This site on a cupin domain-containing protein from Pseudomonadota poses a problem of mixed chemistry: acidic loops lie close to arginines and aromatic rings, so a binder has to accommodate both signs of charge while covering nonpolar surface. The binder examined here was an antibody Fv. No assay was performed, and all structures and effects on binding were predicted by a model.

Target sequence: MERSDLIFTDDARVAIITMSAGEESPWHHHTHVAKNIVCLSGNIVLQYGLQKTRVSLSPGQIHPIPPRVIHKLINSEKEPSSYLLIQKGSYDFVPSD

Starting Fv: VH: QVQLVQSGAEVKKPGSSVKVSCKASGYTFTSFKMHWVRQAPGQGLEWIGYIHPGDGDTEYNQKFKDKATITADESTNTAYMELSSLRSEDTAVYYCARFGFVSGYWGQGTLVTVSS VL: DIQMTQSPSTLSASVGDRVTITCSASSSVEFVHWYQQKPGKAPKLLIYTTSNLQSGVPARFSGSGSGTEFTLTISSLQPDDFATYYCHQHETPPFTFGQGTKVEVK

The two are predicted to dock like this:
């Protein structure tokens, strides 16, 4: 993943994330961070929660990810996809088993 | 202006307990985790754990899980750490700290000395 | 747990020297922070998110790196720079520090 930071404070981050073709994040959660992701180009798949709900985001579509909700981001396209990351709260990164 | 002001130095006997305080000012206390860090004499920094005062959530380094209890009082903007069953190896300076992406604020430290 | 290993543990240097301290993470981290600590004082943040200078930190300090390898550089050591330096990851609990690097005279 490539990352271009736009806003960076103690409790907020706004960034453009570019995912290569077929790239996936690990399953993870944040204890006190609320996220919103906005698809900018391509297609971003979000999987979240204990049921592993799958949502596909086209450019301009937004989806929240509440604190403590496990999630994974996937670019299943054969080309790069990008999204705007908006996060607020005390950051951590907790991998899921 | 963010400030973290800790309680004064303590001298304790083995087997007793101690409660260190950290009063926060200059920011919204309930929006940020408050961390505790230990530094034994001549040694490095060890993370003990945190509390998020907004919801009372705590996380501990496994090494300190049976030693430390972290609490917060939102009405006084004060975090606390209690150390139980004190031993001589618990002698250290204890810091409270607020960590962020662009900041690291520390209290002045509280020396806890455990001796007979 | 992500272990942070600094090298060297102790560094003898003269005023005007270029000083480089390394920090190796046992698994990949997005950022490290660098702290300076003098005897009897709390740590002071120098570099946040790997390469950004904290307000009031002299331009002779710089940070770089990515993945598992990070560096703190002092381009021309000054008398005020003799201290112990720590790297810190604040991303994945437990939030670990490097063991420290003492920069001392000579």

Numbering is sequential along each chain, not by an antibody scheme. Binder residues are prefixed VH or VL. The parent sequence is the best design at the time a variant was made.

## Variant 1

Relative to the parent sequence, VH F32G/S103Y with VL E30D weakened the predicted association. Glycine in CDR-H1 gave up the packing of VH F32 against target D10 and D11. In CDR-H3, VH S103 had hydrogen-bonded to target D10, whereas tyrosine only rested against it, and VH F101 lost contact with target T9 and D10. VL D30, in CDR-L1, kept the salt bridges to target R3 and R13. The loss plausibly arose around target D10, although no edit was isolated.

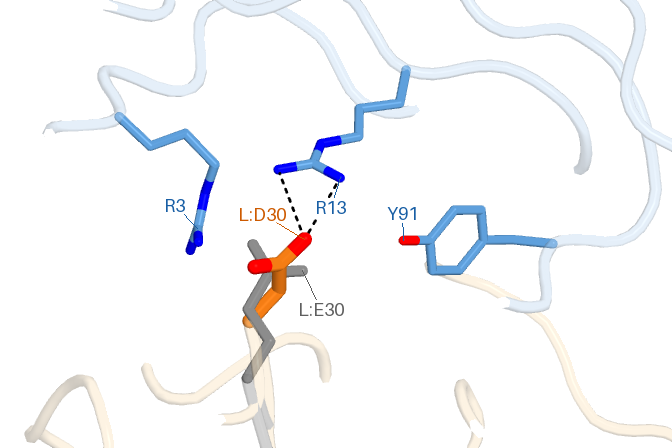
VL E30D beside target R3, R13 and Y91, with the old side chain in gray, the new one in orange and target residues in blue. In every panel, a dashed line is a polar contact in that particular model; the text goes by what most predictions agree on, which may be fewer bonds.

## Variant 2

With VH D55A/G100M, the binder was expected to bind far less tightly. VH D55, in CDR-H2, had formed a hydrogen bond to target H32 and a salt bridge with target R68, neither of which an alanine side chain can make. VH G100 had only grazed target D10, and methionine may have crowded CDR-H3. The variant could not be placed reliably on the target, so both explanations remained conjecture.

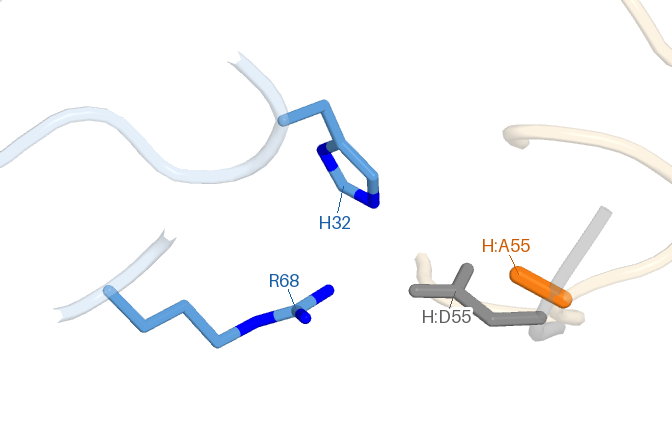
VH D55A near target H32 and R68, with the variant superimposed on the parent's pose.

## Variant 3

VH D57S/F101I with VL P93T gave a much worse predicted binder. In CDR-H2, serine hydrogen-bonded to target H32 and R68 but forfeited the salt bridge from VH D57 to the latter. VH F101 had spread across target F8, T9, D10, R13 and Y91; the shorter isoleucine packed against only F8 and Y91, with a backbone hydrogen bond to D10. VL P93T removed a marginal CDR-L3 contact with target F93. Lost charge pairing and reduced coverage could each have contributed.

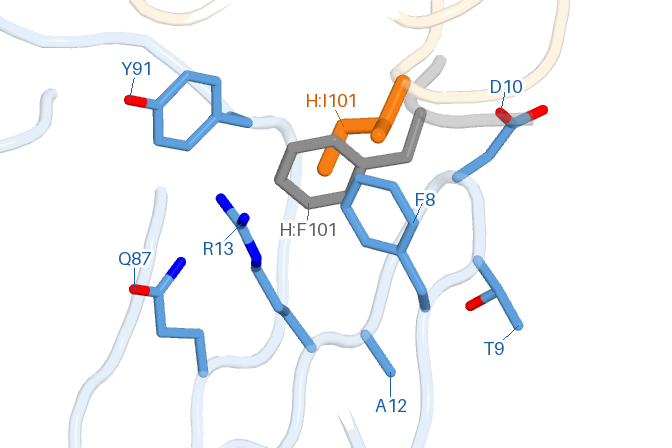
VH F101I among target F8, T9, D10, R13 and Y91.

## Variant 4

The model suggested that VH F32H/Y50H with VL E91Q left affinity higher than before. VH H32 retained packing on target D11 but not D10, and the CDR-H2 edit at VH 50 removed only glancing contacts. In CDR-L3, VL Q91 kept the backbone-to-backbone hydrogen bond with target F93, while its packing shifted from target Y91 to F93. Removing a negative charge near target D92 may have helped, but the contacts offered no clear explanation. All three edits were carried forward.

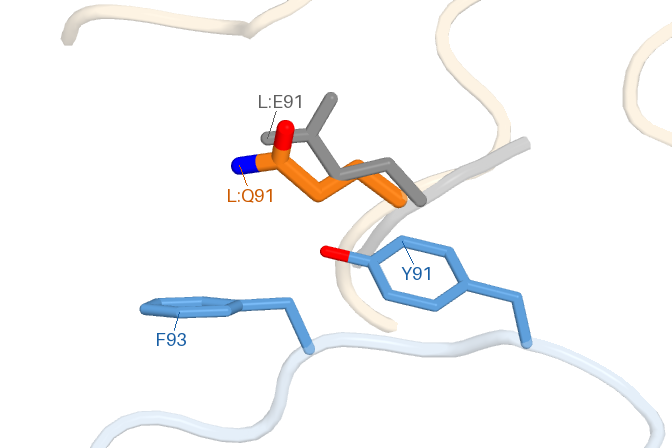
VL E91Q beside target Y91 and F93.

## Variant 5

VH F101R was evaluated and predicted to be beneficial. Arginine preserved the packing on target F8, T9, R13 and Y91 and the backbone hydrogen bond to target D10, and added hydrogen bonds to target Q87 and the backbone of target T9. Its long stem apparently stood in for the ring while its guanidinium group reached polar partners, outweighing the nearby positive charge of target R13. The edit entered the parent sequence.

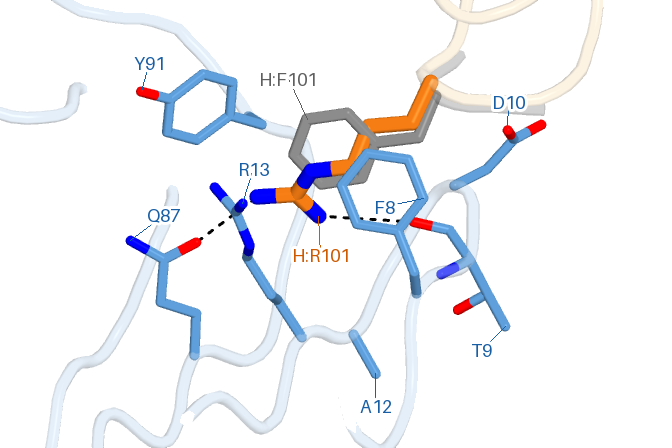
VH F101R among target F8, T9, R13, Q87 and Y91.

## Variant 6

Relative to the parent sequence, VH H32F/H52Y did not appreciably alter the predicted association. Restoring phenylalanine at VH 32 recovered packing on target D10 alongside D11. In CDR-H2, VH Y52 lay against target H32, as the histidine had, and also reached target S90. The added contacts brought no evident gain, and the parent was retained.

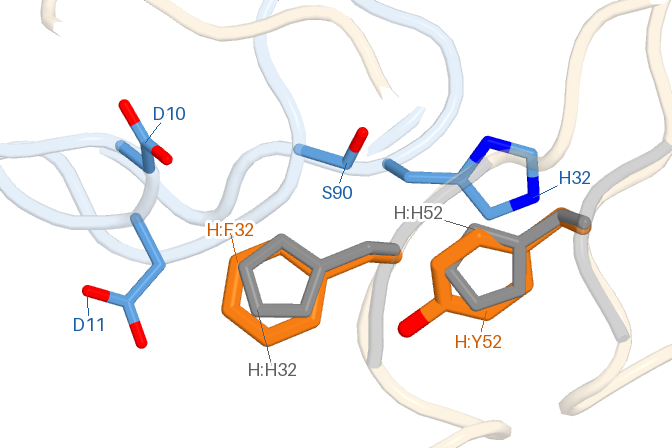
VH H32F/H52Y with target D10, D11, H32 and S90.

## Variant 7

With VH H32F/K33H, the binder was expected to bind about as tightly. VH F32 again covered target D10 and D11. VH K33, in CDR-H1, had provided a hydrogen bond to target T31, packing on target H32 and S90, and a salt bridge with target D92. Histidine lost the hydrogen bond and the salt bridge but hydrogen-bonded to target H32 and S90, which may have compensated. Neither edit was adopted.

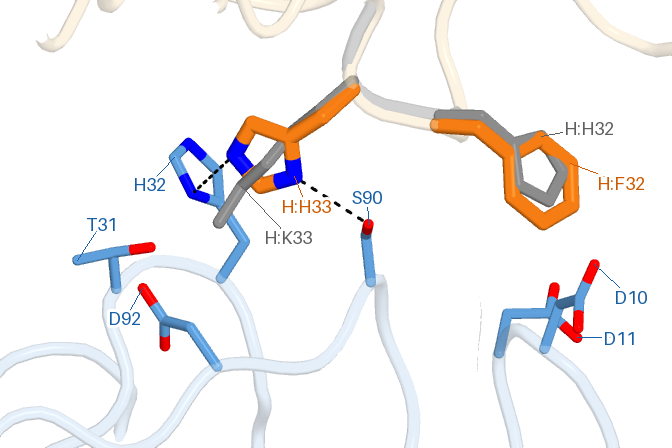
VH K33H/H32F with target D10, D11, T31, H32, S90 and D92.

## Variant 8

VH S31P/D55N yielded a worse predicted binder. Serine and proline at VH 31, in CDR-H1, both merely brushed target S90. VH N55 kept the hydrogen bond to target H32, and VH D57 gained one, but the neutral amide could not sustain the salt bridge with target R68. This agreed with variant 2 in suggesting a preference for an acid at VH 55, though proline may also have strained its loop.

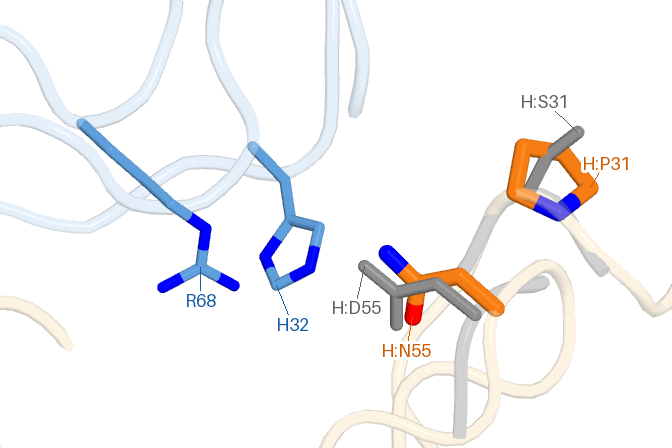
VH D55N/S31P, shown with target H32 and R68.

## Variant 9

The model suggested that VH H32F/K33H with VL H90F left affinity lower than before. The VH pair had been neutral in variant 7, which implicated the CDR-L3 edit. VL F90 packed on target Y91, which the histidine had scarcely reached, but neighboring VL Q91 lost its packing and backbone hydrogen bond with target F93. VH F32 behaved as before, while VH H33 now engaged target S90 and D92. The new ring probably gained its contact at the expense of the backbone pairing.

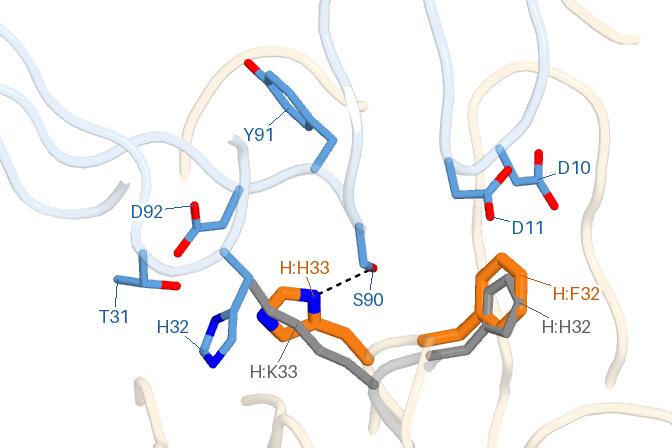
VH K33H/H32F with target D10, D11, T31, H32, S90, Y91 and D92.

## Variant 10

VH S103W was assessed as strongly detrimental to predicted binding. Tryptophan packed on target D10 and bonded to it through the backbone, but lacked the serine hydroxyl that had engaged this residue. VH R101 also lost its packing and hydrogen bond with target T9. Tyrosine in variant 1 had likewise accompanied a loss of contact with target T9, suggesting that a bulky ring here disturbed the seating of CDR-H3.

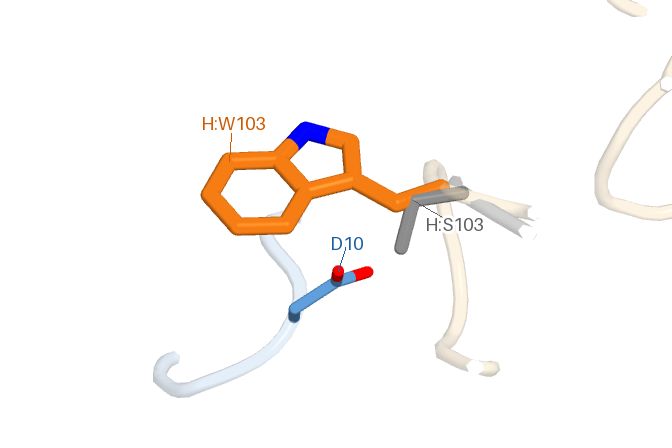
VH S103W beside target D10.

## Variant 11

Relative to the parent sequence, VH K33N weakened the modelled association. Asparagine made only a faint contact with target S90, abandoning the lysine's interactions with target T31, H32 and D92. Because histidine had been tolerated in variant 7 without a salt bridge, the position seemed to need enough reach to make polar contacts with these loops, rather than a positive charge as such.

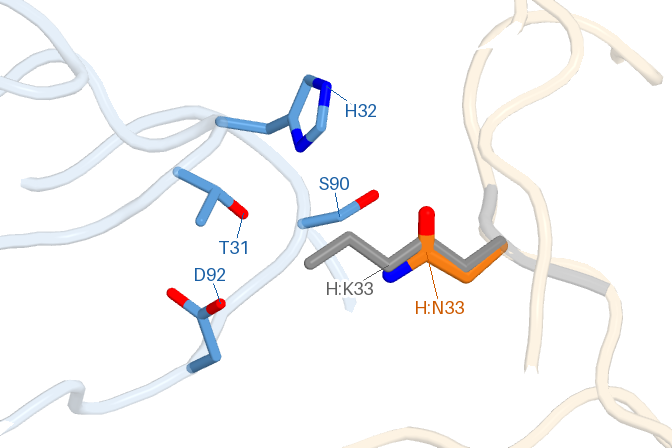
VH K33N near target T31, H32, S90 and D92.

## Variant 12

With VH H32F/H52Y and VL T49S, the binder was expected to bind roughly as tightly as its parent. The VH edits reproduced the contacts of variant 6. In CDR-L2, serine packed on target F8 as threonine had, so the methyl group appeared dispensable. The parent sequence stayed unchanged.

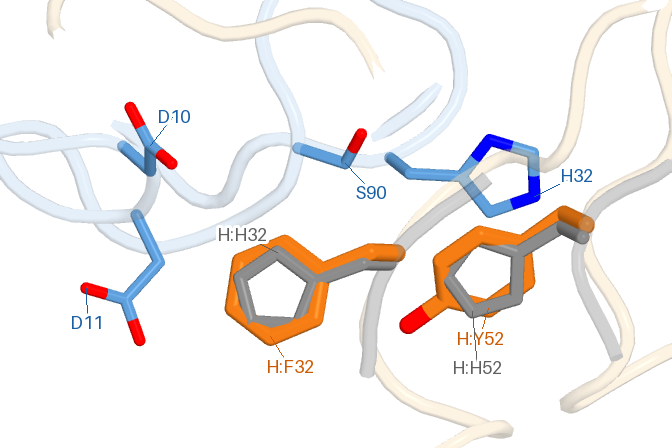
VH H32F/H52Y with target D10, D11, H32 and S90.

## Variant 13

VH H52Y alone produced no clear change in predicted binding and was not kept. Tyrosine again preserved the contact with target H32 and extended to target S90. Either ring evidently sufficed, and the neutrality of variant 6 was thus unlikely to have concealed opposing effects.

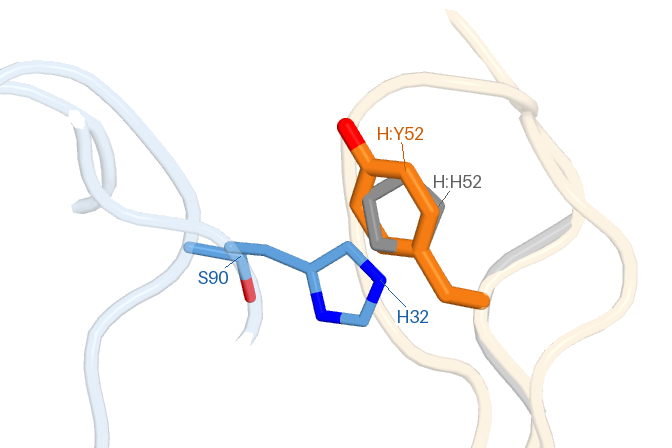
VH H52Y beside target H32 and S90.

## Variant 14

The model suggested that VL F31I/F95N left affinity higher than before. In CDR-L1, VL F31 had packed on target F8, whereas isoleucine met target Y91. VL F95, in CDR-L3, had been marginally near target D92, and asparagine made no persistent contact. Elsewhere, VH H32 gained a hydrogen bond to target D11, and VH R101 gained one to the backbone of target A12 while leaving the like-charged target R13. The smaller VL side chains may have allowed CDR-H3 to settle more favorably, although their contributions were not separated. Both were carried forward.

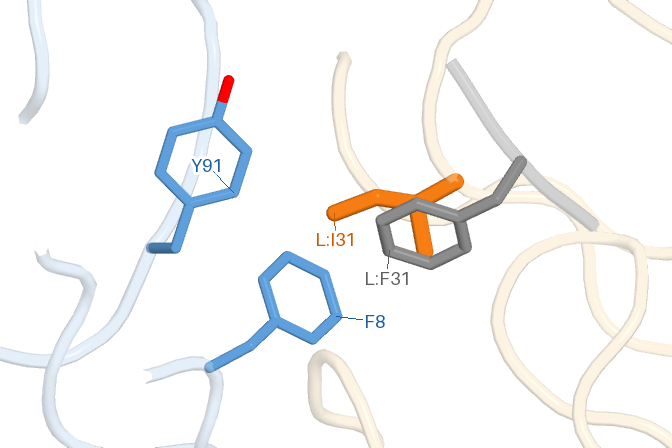
VL F31I with target F8 and Y91.

## Variant 15

VH R101T with VL Q91F was predicted to be detrimental. Threonine retained only the packing on target F8 and the backbone hydrogen bond to target D10, losing the arginine's contacts with target T9, A12, Q87 and Y91. VL F91 kept the backbone pairing with target F93 and packed on target Y91, but VL I31 lost its own contact with that tyrosine. As with isoleucine in variant 3, a short side chain at VH 101 was a likely, though not isolated, cause.

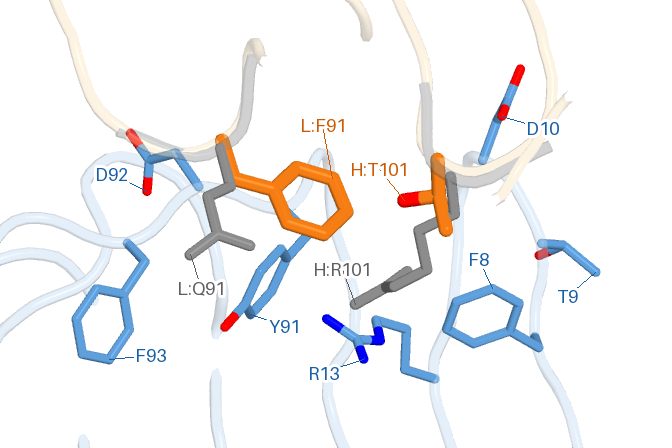
VH R101T and VL Q91F with target F8, T9, D10, Y91 and F93.

## Final design and site preferences

The best design was variant 14, which combined VH F32H/Y50H/F101R with VL F31I/E91Q/F95N. It was predicted to bind far better than the starting Fv, with a confidently modelled interface.

Final Fv: VH: QVQLVQSGAEVKKPGSSVKVSCKASGYTFTSHKMHWVRQAPGQGLEWIGHIHPGDGDTEYNQKFKDKATITADESTNTAYMELSSLRSEDTAVYYCARFGRVSGYWGQGTLVTVSS VL: DIQMTQSPSTLSASVGDRVTITCSASSSVEIVHWYQQKPGKAPKLLIYTTSNLQSGVPARFSGSGSGTEFTLTISSLQPDDFATYYCHQHQTPPNTFGQGTKVEVK

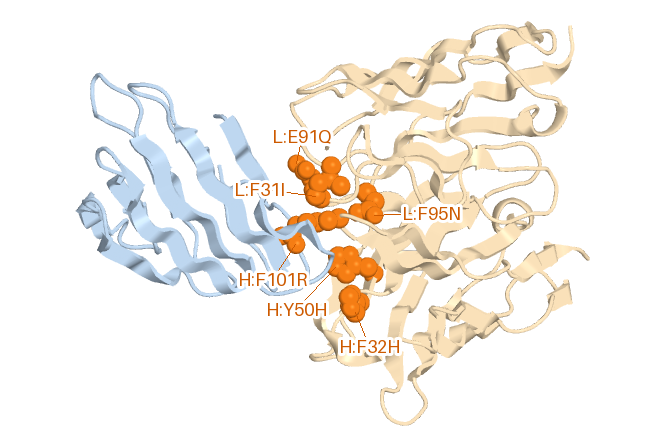
The final complex, with the target in pale blue, the binder in pale orange and side chains that differ from the start as orange spheres.

The predictions favored an interface centered on CDR-H3. VH 101 was best served by a long side chain that packed between target F8 and Y91 and donated hydrogen bonds, as arginine did. Target D10 was held by a salt bridge from VH R98, the backbone of VH 101 and 102, and a small hydroxyl side chain at VH 103.

Around this center, the predictions favored acids at VH 55 and 57 facing target H32 and R68, and lysine or histidine at VH 33. An acid at VL 30 paired with target R3 and R13 but was never tested against a neutral residue. The backbone pairing of VL 91 with target F93 appeared worth preserving, and smaller residues at VL 31 and 95 were favored together. VH 32, VH 52 and VL 49 tolerated conservative exchanges. The changes to avoid, by these predictions, were bulky rings at VH 103, phenylalanine at VL 90, short side chains at VH 33 or 101 and, less certainly, loss of the CDR-H2 acids.